Nanobody designs against a chytrid HSP20-like chaperone

The target is an HSP20-like chaperone from Chytridiomycota incertae sedis, or possibly one domain of it: MLAPTVLWAQRTNEIFITIDLMDIENPTVNLTAEKLYFQGRSLGKDYEVELKFFNKIDPEASKQSITPRNAFFILIKEEKEKEYWPRLLEAKGKLHYLKTDFGRWKDEDDDDDVPNPMEGLDFSQVS

The starting nanobody, numbered sequentially along its chain: QVQLVETGGGLVQAGGSLRLSCAASGNISSAHAMGWYRQAPGKQRELVAAITRRGLIEYADSVQGRFTISRDNAKNAVYLQMNSLTPEDTAVYFCNAIDHDTGNPYGVIYYWGQGTQVTVSS

However plausible they seem, all structures and binding effects here are computed predictions, not measurements.

Q: In the binder's CDR3, His100 touches the target's Lys106 and hydrogen-bonds to the backbone of its Gly103, while Pro105's backbone bonds to target Arg11. The binder's own Gly103 has no steady contact. How does His100Phe with Gly103Tyr and Pro105Glu compare with the running best, for now the starting nanobody?

A: Its predicted affinity falls far short, and no reliable complex emerges. Phenylalanine cannot make histidine's hydrogen bond, and removing proline may loosen the loop, but either explanation is an inference.

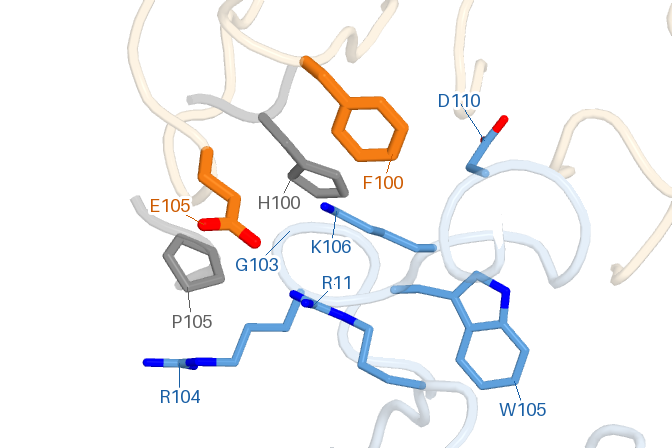
His100Phe and Pro105Glu near target Arg11, Gly103 and Lys106, with old side chains gray, new ones orange and target residues blue. Here and below, any dashes link polar atoms that lie close in one sampled model; the discussion ignores those that don't recur across predictions.

Q: His32 in CDR1 hydrogen-bonds to target Asp110, and Ile98 in CDR3 rests against target Phe102 and Gly103. Do His32Asn and Ile98Val hurt or help binding?

A: They help, the prediction says, and become the running best. Asn32 has no steady partner, Val98 keeps only target Gly103, and binder Tyr106 gains target Ile74. Smaller side chains may let CDR3 settle differently.

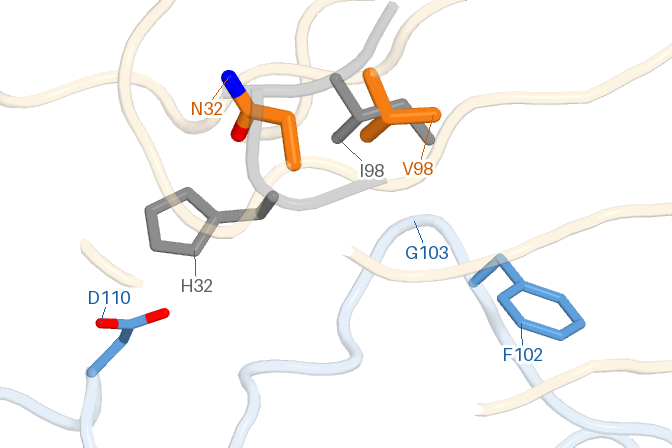
His32Asn and Ile98Val with target Phe102, Gly103 and Asp110.

Q: The binder's Ser30 in CDR1 and Gly103 and Gly107 in CDR3 have no lasting target contact. Do Ser30Lys, Gly103Tyr and Gly107Glu strengthen, weaken or preserve binding?

A: They strengthen it, by this estimate, and are carried forward. The binder shifts, yet none of the new residues makes a steady contact, so contacts do not explain the gain. Replacing glycines may stiffen CDR3.

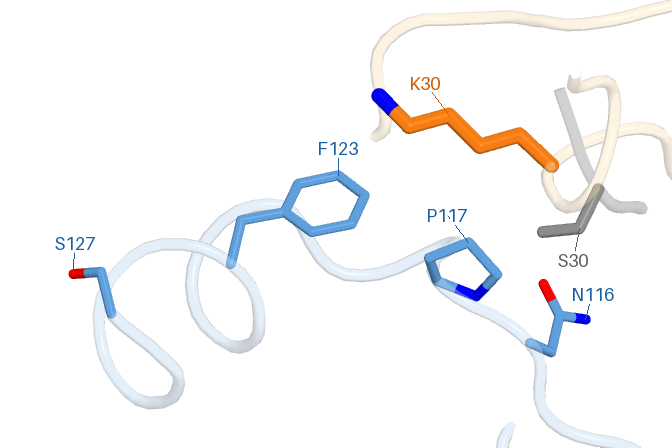
Ser30Lys with target Asn116, Pro117, Phe123 and Ser127.

Q: Arg53 in CDR2 now bonds through its backbone to target Asp107, and Tyr106 only grazes target Ile74. Would Arg53Thr and Tyr106Ile compromise the binder's hold?

A: Yes, severely, in the prediction, so the running best stays. Thr53 keeps the backbone bond and adds hydrogen bonds to target Asp107 and Asp110, while Ile106 meets target Val126. These apparently cannot make up for losing an aromatic ring, a positive charge beside acidic residues, or both.

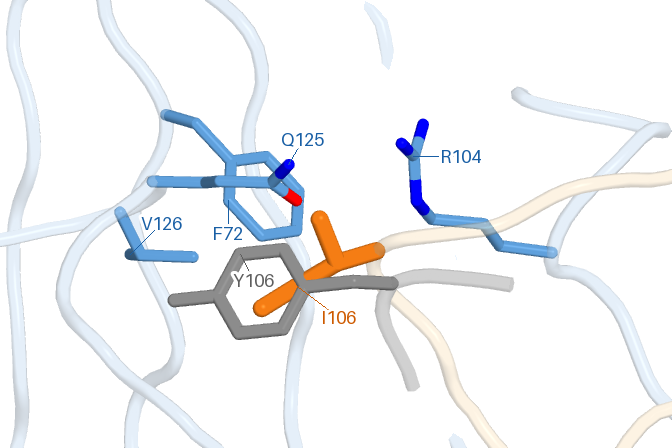
Tyr106Ile with target Phe72, Arg104 and Val126, the old binder laid onto the new pose.

Q: In CDR2, Arg54 lies against target Asp107 and bonds to it through its backbone, and Leu56 covers target Phe102 and Trp105. Tyr106 still grazes target Ile74. How does Arg54His with Leu56Val and Tyr106His compare with the running best?

A: It falls far short in predicted affinity, with no dependable placement. Histidine is mostly uncharged and valine is shorter than leucine, so both attraction to the acidic stretch and aromatic packing may suffer.

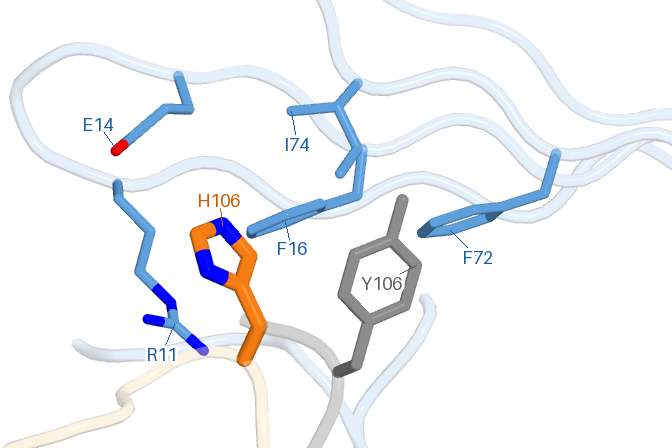
Tyr106His with target Glu14, Phe16 and Ile74, the variant laid onto the earlier pose.

Q: Glu58 in CDR2 hydrogen-bonds to target Thr100, backbone included, and touches target Phe102. Arg54 holds target Asp107, and Pro105 currently has no steady partner. Do Arg54His, Glu58Thr and Pro105Ile hurt or help?

A: They are predicted to hurt badly, and the binding geometry is uncertain. Threonine is probably too short to reproduce glutamate's bonds, though Arg54His appears in the previous loss too.

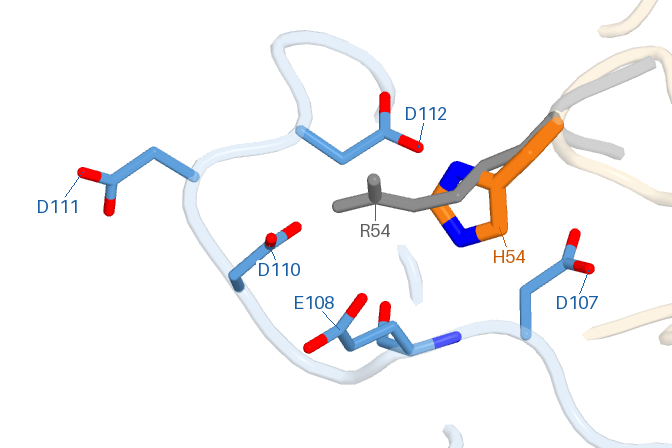
Arg54His with target Asp107, Glu108 and Asp110, the variant laid onto the earlier pose.

Q: Glu58 bonds to target Thr100, Tyr106 brushes target Ile74, and Val108 in CDR3 sits against target Gly103 and Arg104. What is your estimate for Glu58Tyr, Tyr106Leu and Val108Lys?

A: They greatly weaken binding, by this estimate, leaving no trustworthy complex. Plausibly, lysine is unwelcome beside the positive target Arg104, and tyrosine cannot stand in for the carboxylate at binder position 58.

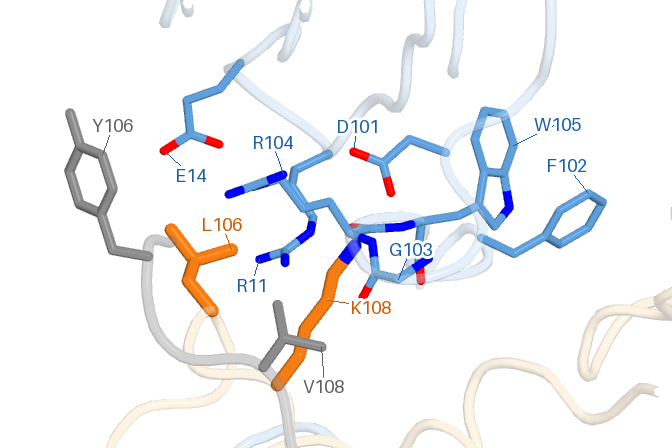
Tyr106Leu and Val108Lys with target Arg11, Gly103 and Arg104, the variant laid onto the earlier pose.

Q: With Pro105 lacking a steady contact and Tyr106 only skimming target Ile74, would Pro105Leu and Tyr106Phe compromise the hold?

A: Yes, the modelled hold is much weaker. Leu105 reaches target Phe16 and Phe106 meets target Phe72 and Ile74, but binder Tyr110 leaves target Gly103. Extra hydrophobic contact may come at the expense of the loop's shape.

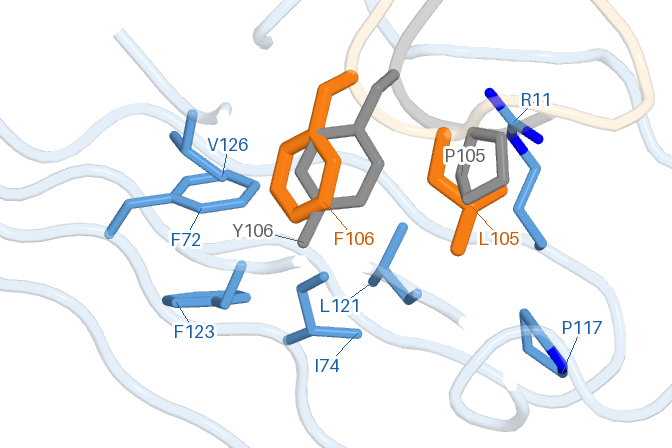
Pro105Leu and Tyr106Phe with target Arg11, Phe72 and Ile74, the old binder laid onto the new pose.

Q: In the binder's CDR3, Tyr103 has no steady partner, Tyr106 grazes target Ile74, and Tyr110 leans on target Gly103. How does Tyr103Leu with Tyr106His and Tyr110Arg compare?

A: Its predicted affinity is far below the running best's. His106 bonds to target Glu14 and touches target Phe16 and Ile74, Leu103 stays unengaged, and Arg110 hardly reaches target Gly103. These contacts do not readily explain so large a loss.

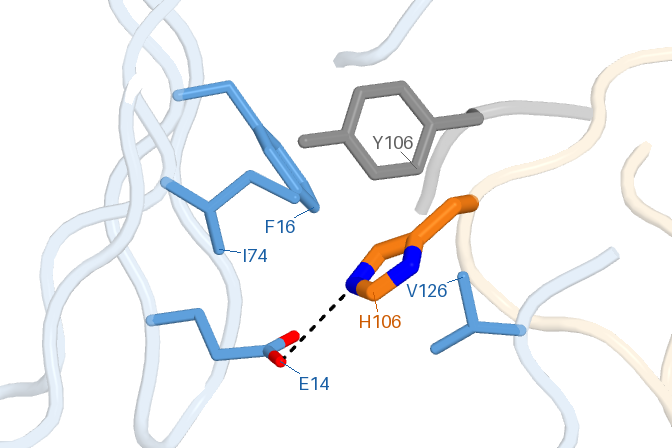
Tyr106His with target Glu14, Phe16 and Ile74, the old binder laid onto the new pose.

Q: Glu58 bonds to target Thr100, Val98 touches target Gly103, and the binder's Thr102 in CDR3 has no lasting contact. Do Glu58Phe, Val98Leu and Thr102Ala hurt or help?

A: They hurt greatly in the prediction, which finds no convincing arrangement. Phenylalanine's side chain cannot hydrogen-bond to target Thr100, a likely cause, although the accompanying mutations may contribute.

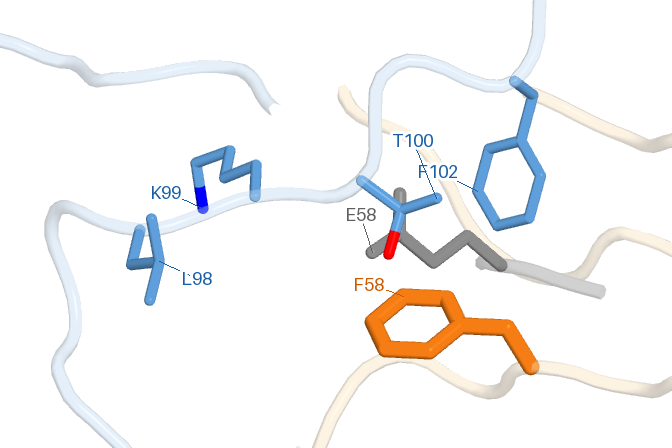
Glu58Phe with target Leu98, Lys99, Thr100 and Phe102.

Q: Thr52 in CDR2 touches target Phe102 and bonds to target Asp107. Val108 contacts target Gly103 and Arg104, and Tyr110 also meets that glycine. Do Thr52Ser, Val108Gly and Tyr110Gln strengthen, weaken or preserve binding?

A: They strengthen it, by this estimate, giving a new running best. Ser52 keeps the Asp107 bond, Gly108 bonds backbone to backbone with target Gly103, and Gln110 only brushes it. As the binder shifts, its Tyr106 and Glu107 engage target Arg104, its framework Asp61 pairs with target Lys94, and its His100 leaves target Lys106. Less bulk may let the backbones approach, though no mutation is tested alone.

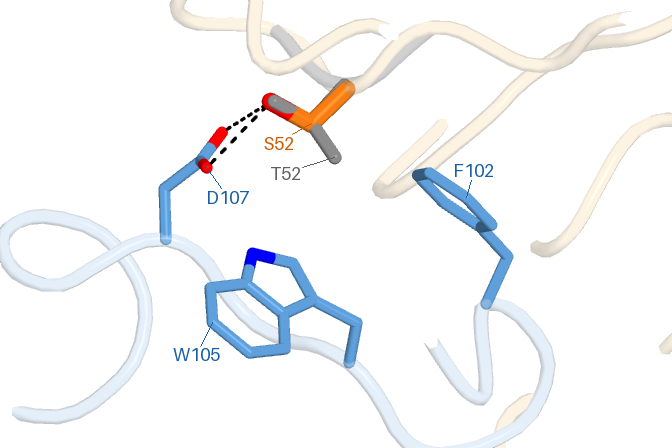
Thr52Ser with target Phe102, Trp105 and Asp107.

Q: Ala50 in CDR2 touches target Phe102, and Glu58 spans target Lys99, Thr100 and Phe102. Tyr106 now lies on target Phe16 and Ile74, its backbone bonded to target Arg104. Would Ala50Leu, Glu58Arg and Tyr106Glu compromise the hold?

A: Yes, drastically, as modelled, with no reliable docking. Leucine may crowd target Phe102, arginine brings like charge toward target Lys99, and glutamate suits a hydrophobic patch poorly.

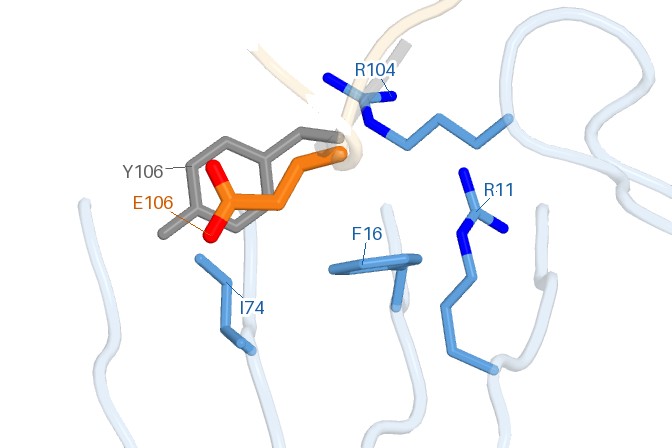
Tyr106Glu with target Arg11, Phe16, Ile74 and Arg104.

Q: Asn32 skims target residues 105 to 107 and Asp110, Leu56 covers target Phe102 and Trp105, and Tyr59 in CDR2 brushes target Lys94. How does Asn32Tyr with Leu56Ser and Tyr59Lys compare?

A: It falls far short of the running best in predicted affinity. Tyr32 gains target Lys106, Asp110 and a bond to Asp113, but Ser56 scarcely reaches target Trp105. Lys59 still brushes target Lys94, and binder Asp61 loses its salt bridge to target Lys99. Losing leucine's cover of the rings probably matters, even though binder Leu47 and Ser52 now touch them.

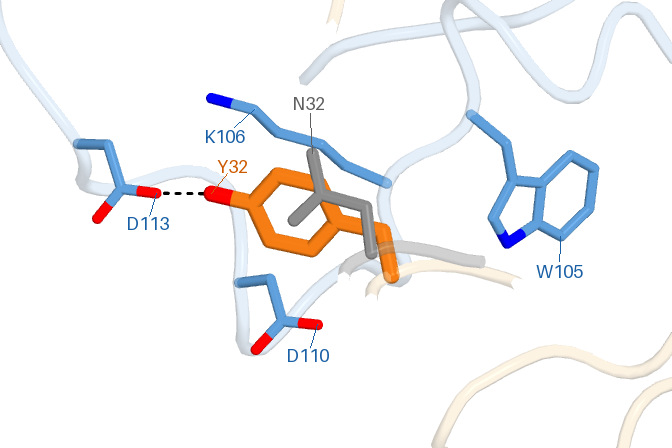
Asn32Tyr with target Trp105, Lys106, Asp110 and Asp113.

Q: Lys30 now forms salt bridges with target Asp110 and Asp113, while Ala33 in CDR1 and Ala50 touch target Phe102. Do Lys30Ile, Ala33Met and Ala50Val hurt or help?

A: They are predicted to hurt substantially. Ile30 loses the salt bridges, and Met33 and Val50 still touch target Phe102, but the binder moves. Its Asn32 and His100 gain contacts, while Glu58 loses target Lys99 and its bond to the Thr100 backbone. Added bulk may push the binder out of place.

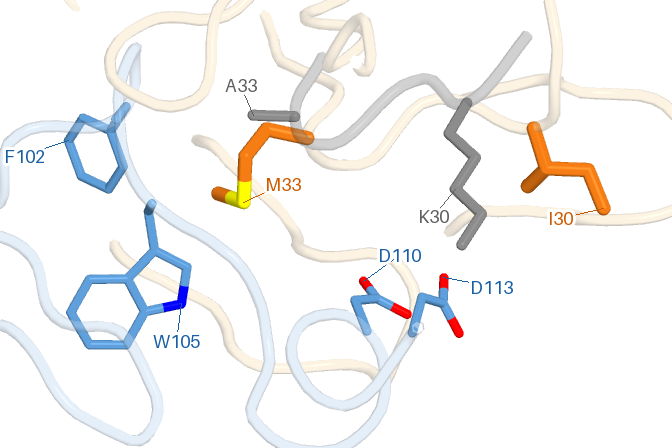
Ala33Met and Lys30Ile with target Phe102, Trp105, Asp110 and Asp113.

Q: Ser52 and the backbone of Arg53 bond to target Asp107, Arg53 pairs with target Asp110, and Tyr106 engages target Phe16, Ile74 and Arg104. What is your estimate for Ser52Asn, Arg53Tyr and Tyr106Phe?

A: They sharply weaken binding, by this estimate. Asn52 keeps its bond and touches target Phe102, but Tyr53 loses the salt bridge, and binder positions 53 and 54 both lose their backbone bonds to target Asp107. Phe106 keeps the hydrophobic contacts without the Arg104 bond. The eroded polar network is a likely cause.

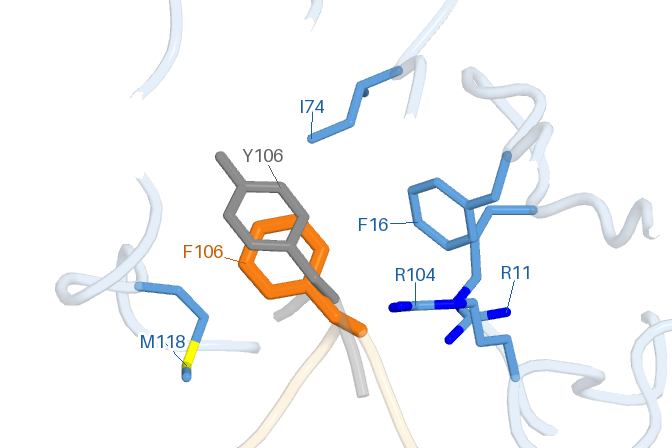
Tyr106Phe with target Phe16, Ile74 and Arg104.

Q: Leu56 covers target Phe102 and Trp105, Pro105's backbone bonds to target Arg11, and Tyr106 rests on target Phe16 and Ile74. Would Leu56Glu, Pro105Arg and Tyr106Ala compromise the hold?

A: Yes, the expected loss is large. Glu56 bonds to target Thr100 and Arg105 adds a salt bridge to target Glu14, but Ala106 makes only faint contacts. Binder Ser52 and Arg53 also lose their bonds to target Asp107. New polar pairs seem a poor trade for hydrophobic packing.

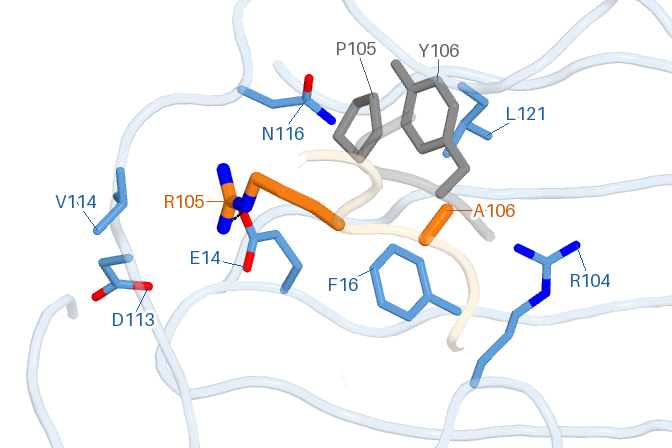
Tyr106Ala and Pro105Arg with target Glu14, Phe16 and Arg104.

Q: Ser52 and Arg53 bond to target Asp107, Arg53 pairs with target Asp110, and Leu56 covers target Phe102 and Trp105. How does Ser52Ile with Arg53Leu and Leu56Tyr compare?

A: Its predicted affinity falls far short. Ile52 touches both rings but cannot bond to Asp107, Leu53 only skims the aspartates, and Tyr56 keeps just Phe102. The binder shifts, and its Lys30 loses target Asp110. This acidic stretch appears to need polar partners.

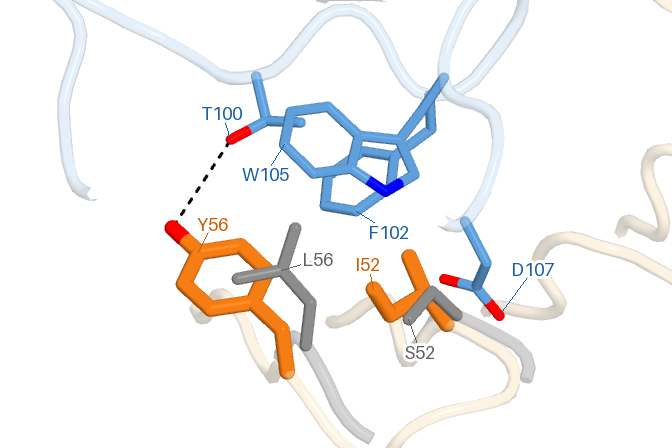
Leu56Tyr and Ser52Ile with target Phe102, Trp105 and Asp107.

The best design overall carries Ser30Lys, His32Asn, Thr52Ser, Ile98Val, Gly103Tyr, Gly107Glu, Val108Gly and Tyr110Gln. It is predicted to bind far better than the start, with a confidently modelled interface: QVQLVETGGGLVQAGGSLRLSCAASGNISKANAMGWYRQAPGKQRELVAAISRRGLIEYADSVQGRFTISRDNAKNAVYLQMNSLTPEDTAVYFCNAVDHDTYNPYEGIQYWGQGTQVTVSS

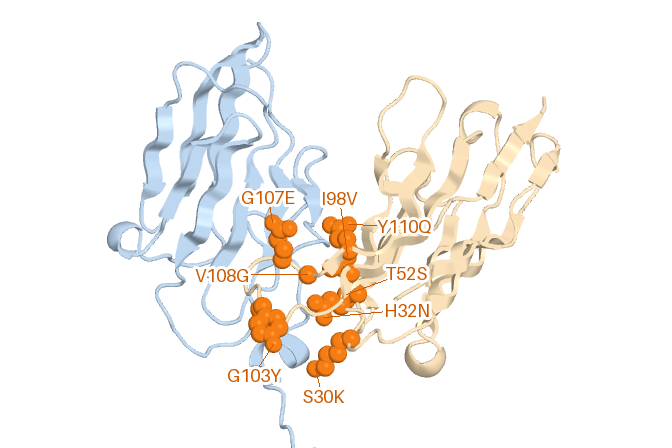
The final complex, with the target pale blue, the binder pale orange and the changed side chains as orange spheres.

So what does this target want? Since mutations always come in groups, each preference is an inference. The predictions favor positive side chains at binder positions 30, 53 and 54, facing target Asp109, Asp110 and Asp113, and a small hydroxyl at 52 for target Asp107. Around target Phe102 they favor alanines at 33 and 50, with leucine at 56 also covering target Trp105. Glu58 serves target Thr100, and every design replacing it loses a reliable placement. Binder Asp61 and Glu107 supply negative charge for target Lys94 and Lys99, and for Arg104, respectively.

In CDR3, the predictions favor compact Val98 and Gly108 against target Gly103, Pro105 beside target Arg11, and Tyr106 over target Phe16 and Ile74. Every design replacing that tyrosine fares far worse, even with phenylalanine. They disfavor crowding target Phe102, removing positive charge near the acidic stretch, and adding contacts at the cost of the existing backbone hydrogen bonds.